Reading a minibinder interface, mutation by mutation

The target is a PTS EIIA type-4 domain-containing protein from Holdemania, possibly just one domain of it. Its site is a helical stretch and a nearby loop, and the binder is a 90-residue minibinder. Every structure and outcome here comes from computation, and none from experiment.

Target sequence: MITKLSIMALKRTNGKRNNVKYLIASHGEYAAGLASAVRRLAGENPDVTALCAYTDEVPLETHMQKIMAGHEAETWIIMTDLLGGSVNQYMMRSLLKPNCHLLTGVNLELILNVLKLEETDDLAADLQRCVSEAQNRICYVNSIIQKKGSES

Starting binder: SKIEKLRELGERYAKMMREEGYDEAAEKFESAVEKMAEALESEDGDEETIIRNAAIAFTYMSDFYLRNKNEPIKELFDRFIKLAAELLSQ

The two are predicted to dock like this:
């Protein structure tokens, strides 16, 4: 029963997920590594684009133009490596567009949380929740048992 | 005018930055805001100059907010983004 409902939700979400684009952008090949890990873990081929900045002589702007061509009006979830780094600074322009959502400090936990999102009435609230949950999974495991309540 | 409102919001945000000791960041942020405003007012100002300086401004605002999380800072940031987007959609 639960599997049947999950399959039906995925079929409806597939139509809406086809309208959602995912971009991972990084200094160097970190984005490609994350995309590779996602593909192995998901068992499917999710539509996640990796932009590996400064790995060639092509300007970041030119890479973005190619990636977004024909999809400018779709919902974009953009995930960058470092807040305030040059990749993130470039992507801050996306804040001018209501169809773009910018996340930073991306890791595998965060991207997996984001990819699992279903159709939502409040994508911004859902993305904030994805971030909070991923942050909680960055931890010093040795101290978890000893320091309950002090980790807030 | 909306452009003068943009400057006003920028000045208020930079003041908050300086109150927390971020004088150099505030100066760079104000420079980006002024370059935006000048390009918006100029007949020969181009859209890319406006967008580039908005991205610079947003970067300094985001970093400051993350380091000094409080509602007055968030409110000004949200208002600044909305106003910048309105000015570019005209």
């Amino acid at each position: 029963m639960i599997t049947k409902l999950s399959i039906m939700a995925l079929k409806r979400t597939n139509g809406k997920r086809n309208n959602v684009k995912y971009l991972i952008a990084s200094h160097g090949e970190y984005a490609a590594g994350l995309a590779s890990a996602v593909r192995r873990l998901a068992g499917e081929n999710p539509d996640v684009t990796a932009l590996c900045a400064y790995t060639d002589e092509v300007p970041l702007e030119t890479h973005m133009q190619k990636i977004m061509a024909g999809h400018e009006a779709e919902t974009w979830i953009i995930m960058t490596d470092l807040l305030g780094g040059s990749v993130n600074q470039y992507m801050m322009r996306s804040l001018l567009k209501p169809n773009c959502h910018l996340l930073t400090g991306v890791n595998l936990e965060l991207i997996l949380n984001v990819l699992k999102l279903e159709e939502t009435d409040d994508l911004a609230a859902d993305l904030q929740r994805c971030v909070s949950e991923a942050q909680n999974r960055i931890c010093y495991v040795n101290s978890i048992i000893q320091k309950k309540g002090s980790e807030s | 005018s909306k452009i003068e409102k943009l400057r006003e919001l920028g000045e208020r945000y930079a003041k908050m930055m300086r109150e927390e000791g971020y004088d150099e960041a505030a100066e760079k942020f104000e420079s980006a805001v002024e370059k935006m405003a000048e390009a918006l007012e100029s007949e020969d100002g181009d859209e890319e100059t406006i967008i580039r300086n908005a991205a610079i401004a947003f970067t300094y605002m985001s970093d400051f907010y993350l380091r000094n999380k409080n509602e007055p800072i968030k409110e000004l940031f949200d208002r600044f983004i909305k106003l910048a987007a309105e000015l570019l959609s005209q």

The target offers Q89, M92, R93, L95 and L96 in helix, and L83 and G84 in the loop. The binder faces them with its third and fourth helices. Each round mutates the reference, the best binder so far, and is compared with it.

Problem: Round 1 changes M to F at position 16 and M to L at position 36. Is this beneficial, detrimental or neutral?

Solution: Detrimental, by prediction. These positions, in helices 1 and 2, make no lasting target contact before or after. The binder's A54 newly meets target L96, but the contacts do not explain the decline. The reference stays.

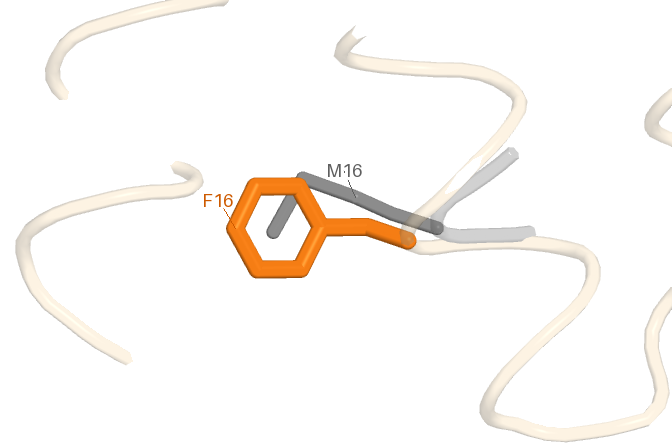
M to F at position 16, with no target residue near enough to draw; close-ups show old side chains in gray, new ones in orange and target residues in blue. The close-ups each come from a single predicted structure, whose polar contacts are dashed; the text follows the consensus of the predictions, so the two can differ.

Problem: Round 2 changes L to V at position 88. Does the variant lose affinity?

Solution: No, it gains predicted affinity and becomes the reference. Both side chains rest against target L96 from helix 4, and the binder's A54 now reaches L96 too. The shorter valine may let the helices settle closer around that leucine.

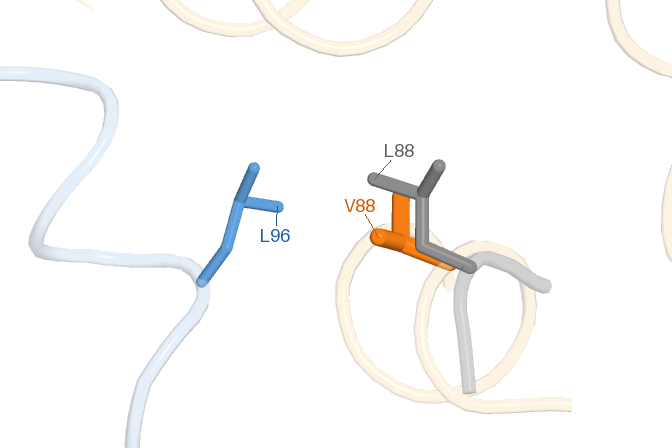
L to V at position 88, with target L96.

Problem: Round 3 changes F to D at position 58 and A to V at position 84. Would the binder lose grip?

Solution: Yes, its predicted grip loosens greatly, and the pair is dropped. The binder's F58, in helix 3, covers target M92, L95 and L96, while its A84, in helix 4, grazes L96. The variant cannot be placed reliably on the target. A charge facing that greasy patch is the likely trouble, though this round cannot separate the mutations.

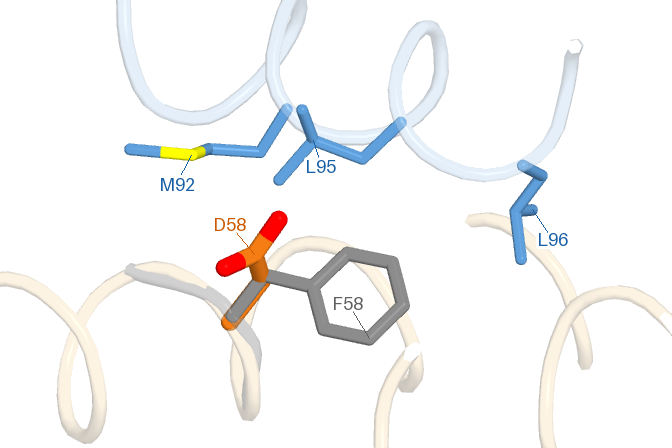
F to D at position 58, overlaid on the reference pose, with target M92, L95 and L96.

Problem: Round 4 changes I to V at position 81 and S to N at position 89. Is the pair worth keeping?

Solution: Yes, predicted binding improves, and this becomes the reference. Both positions lie in helix 4. Valine preserves isoleucine's contact with target L95. The serine has no stable partner, whereas asparagine's amide hydrogen-bonds to the backbone of target L96. That bond plausibly helps, but the gain belongs to the pair.

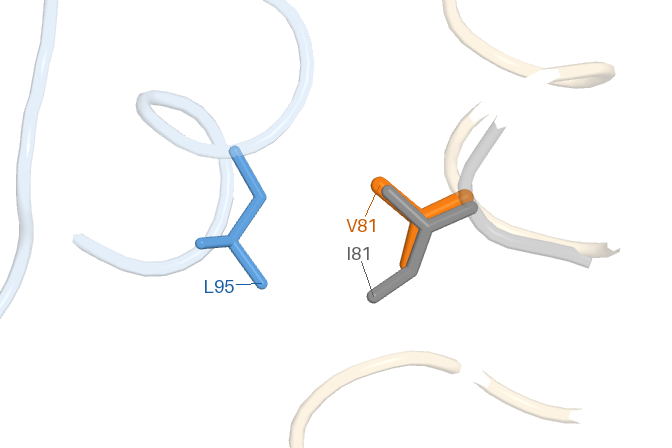
I to V at position 81, with target L95.

Problem: Round 5 changes R to D at position 52 and D to V at position 63. How would you characterise the outcome?

Solution: Predicted binding is essentially unchanged, so the reference stands. In helix 3, the binder's R52 only brushes target R93, while D52 forms a salt bridge with it. Position 63 goes from skimming target L83 to skimming L83 and G84, and the binder's T59 gains contact with G84. New contacts need not bring a net gain.

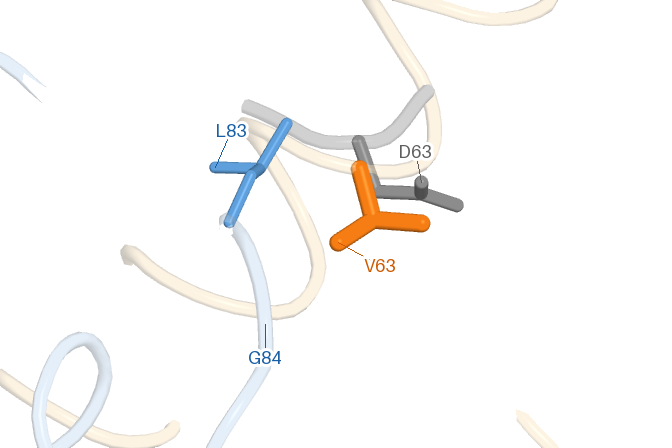
D to V at position 63, with target L83 and G84.

Problem: Round 6 changes T to Q at position 59 and A to L at position 84. Beneficial, detrimental or neutral?

Solution: Strongly detrimental, by prediction, and neither is kept. In the reference, the binder's T59 lies against target Q89 from helix 3, and its A84 just reaches target L96. The variant has no dependable pose. Both replacements are larger, so either could crowd the interface.

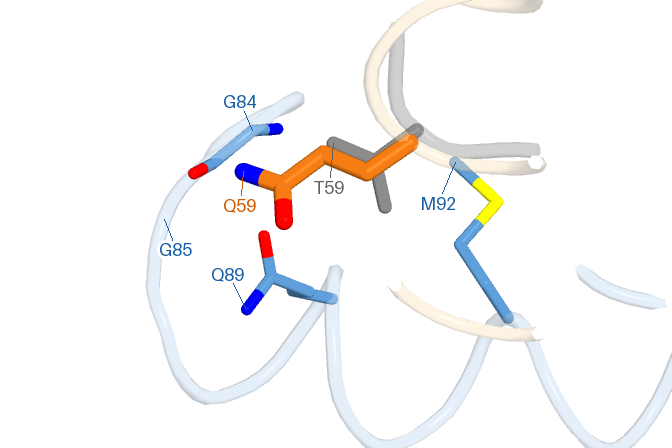
T to Q at position 59, overlaid on the reference pose, with target G84, G85, Q89 and M92.

Problem: Round 7 changes T to L at position 59. Does the variant lose affinity?

Solution: Yes, much of the predicted affinity is lost, and threonine stays. Leucine keeps the contact with target Q89 and adds M92, so the contacts alone do not explain the loss. The space beside the target's loop may suit only a short side chain.

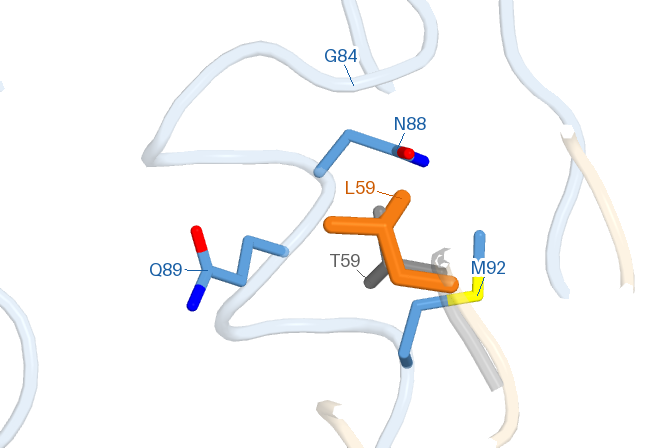
T to L at position 59, with target G84, N88, Q89 and M92.

Problem: Round 8 changes I to L at position 56 and T to Q at position 59. Would the binder lose grip?

Solution: Yes, the modelled grip is far looser, and the reference holds. Position 56, in helix 3, loses its faint contact with target Q89, while the binder's Q59 still meets that residue. Neither mutation is isolated, but every longer side chain tried at 59 accompanies a large decline, which suggests limited room.

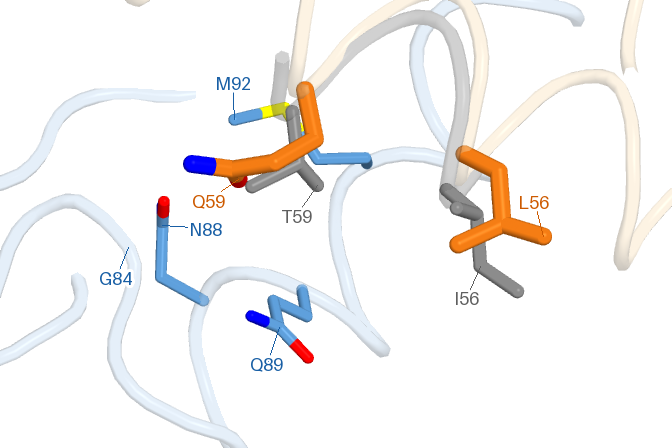
I to L at position 56 and T to Q at position 59, with target G84, N88, Q89 and M92.

Problem: Round 9 changes E to A at position 48 and F to I at position 77. Is the pair worth keeping?

Solution: No, predicted binding declines. The binder's E48, in helix 3, forms a salt bridge with target R93 while sitting near the like charge of target E61. Alanine removes both interactions. Position 77, in helix 4, has no persistent target contact either way. The lost bridge may outweigh the relieved repulsion, or losing phenylalanine may disturb the binder's own packing.

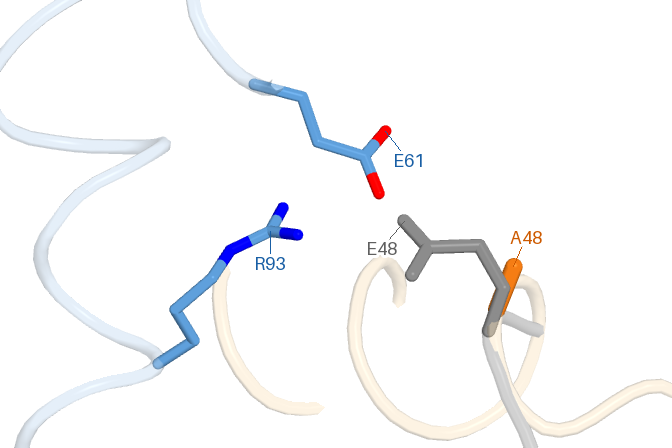
E to A at position 48, with target E61 and R93.

Problem: Round 10 changes A to S at position 55 and N to L at position 89. How would you characterise the outcome?

Solution: Predicted binding is impaired, and both are discarded. The binder's A55, in helix 3, nestles against target M92 and R93, and serine trades this for a hydrogen bond to the R93 backbone. Leucine at 89 cannot make asparagine's bond to target L96 and only grazes it. The new bond apparently fails to repay these losses.

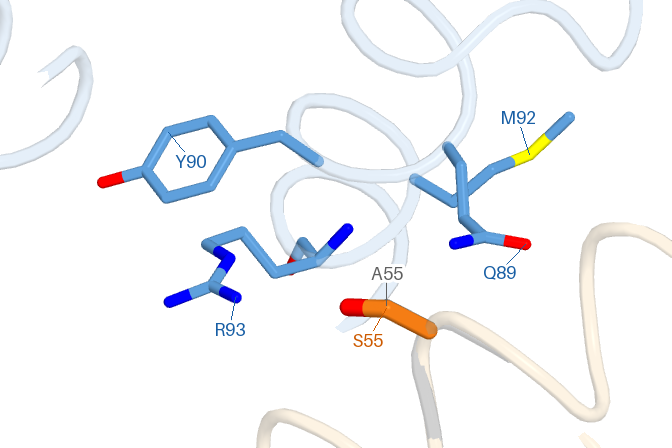
A to S at position 55, with target Q89, Y90, M92 and R93.

Problem: Round 11 changes I to Y at position 51 and N to M at position 89. Beneficial, detrimental or neutral?

Solution: Detrimental, by prediction, so the reference remains. Tyrosine, in helix 3, meets target R93 and L96 just as isoleucine does. Methionine loses the backbone bond to L96 and finds no regular partner. Both variants that give up that bond fare worse, hinting at its value, although each carries another mutation.

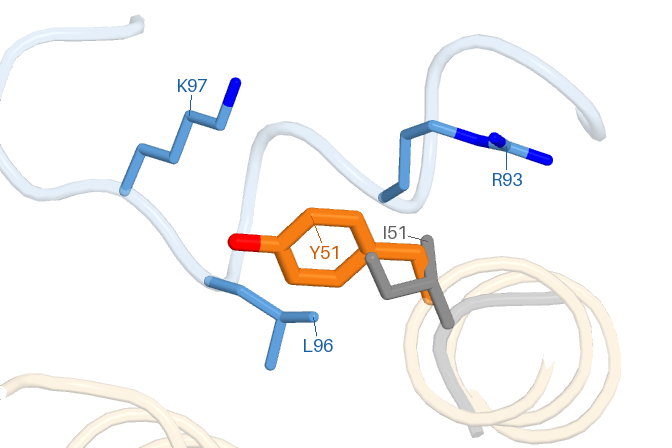
I to Y at position 51, with target R93, L96 and K97.

Problem: Round 12 changes R to D at position 52 and L to V at position 66. Does the variant lose affinity?

Solution: No, it gains predicted affinity and becomes the reference. The binder's D52 again bridges to target R93, replacing a like charge with an opposite one. Valine at 66, in helix 3, keeps leucine's contact with target L83. The same aspartate brings no net gain with its partner in round 5, so the credit stays with the pair.

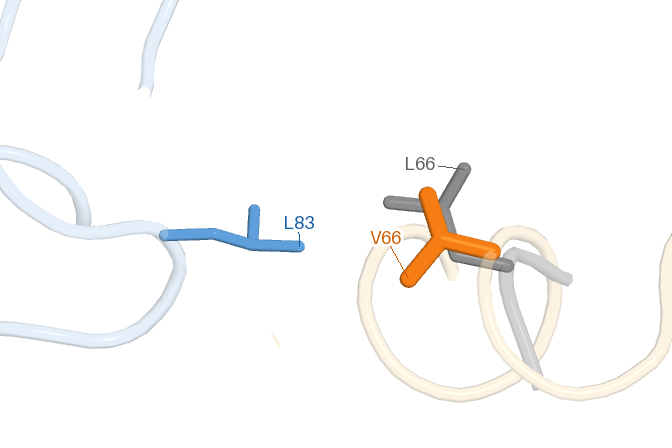
L to V at position 66, with target L83.

Problem: Round 13 changes F to D at position 58. Would the binder lose grip?

Solution: Yes, its predicted grip weakens drastically, and phenylalanine stays. The ring's contacts with target M92, L95 and L96 give way to a complex with no trustworthy pose. This mutation alone therefore does damage like that in round 3, probably because a small, charged side chain cannot cover a hydrophobic surface.

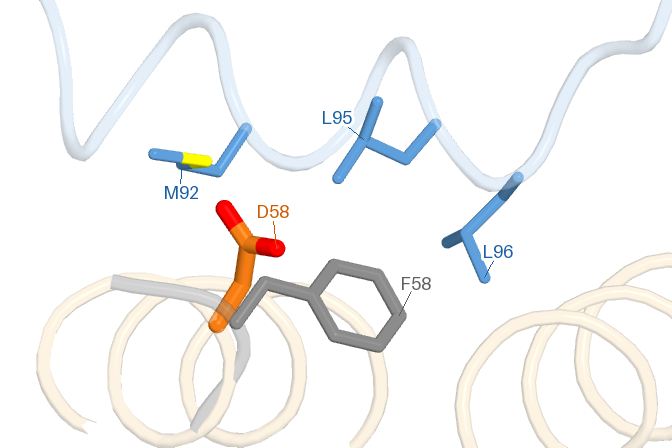
F to D at position 58, overlaid on the reference pose, with target M92, L95 and L96.

Problem: Round 14 changes A to Y at position 55. Is it worth keeping?

Solution: No, predicted binding declines sharply. Tyrosine retains the contacts with target M92 and R93 and adds Q89, but the binder's I51 loses touch with R93. The bulky ring may prop apart surfaces that alanine lets close.

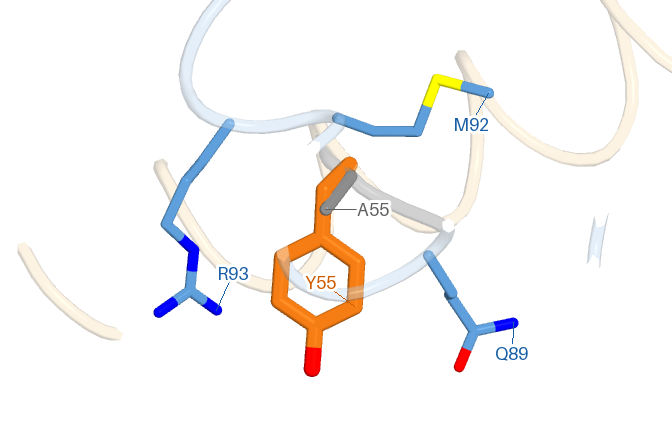
A to Y at position 55, with target Q89, M92 and R93.

Problem: Round 15 changes V to I at position 66. How would you characterise the outcome?

Solution: Predicted binding is about the same, and valine stays. Both branched, hydrophobic side chains lean on target L83, so this spot seems to tolerate an extra carbon without rewarding it.

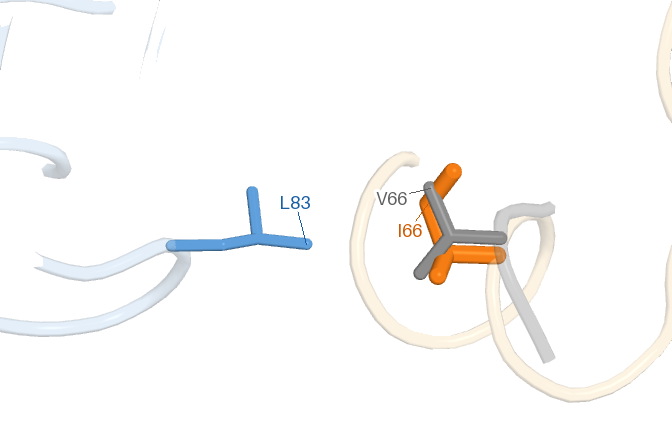
V to I at position 66, with target L83.

The best design is the reference from round 12. It carries R to D at position 52, L to V at positions 66 and 88, I to V at position 81, and S to N at position 89. Its predicted binding is far better than the starting binder's, and its interface is modelled with confidence.

Final binder: SKIEKLRELGERYAKMMREEGYDEAAEKFESAVEKMAEALESEDGDEETIIDNAAIAFTYMSDFYVRNKNEPIKELFDRFVKLAAELVNQ

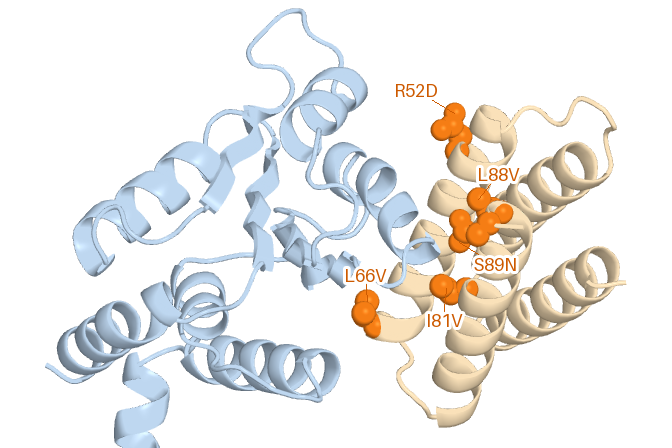
The final complex, with the target in pale blue, the binder in pale orange and side chains that differ from the start as orange spheres.

The predictions favor hydrophobic cover for target M92, L95 and L96, supplied by the binder's F58 and surrounded by its I51, V81, A85 and V88. They favor small residues at binder positions 55 and 59, with alanine against target M92 and R93 and threonine against target G84 and Q89. Valine or isoleucine at binder position 66 suits target L83.

On less direct evidence, they favor acidic residues near target R93, with the binder's D52 making the final salt bridge and its E48 retained, and asparagine at binder position 89 to reach the target L96 backbone. They argue against aspartate at 58, bulk at 55 or 59, and assuming that an extra contact makes a better design.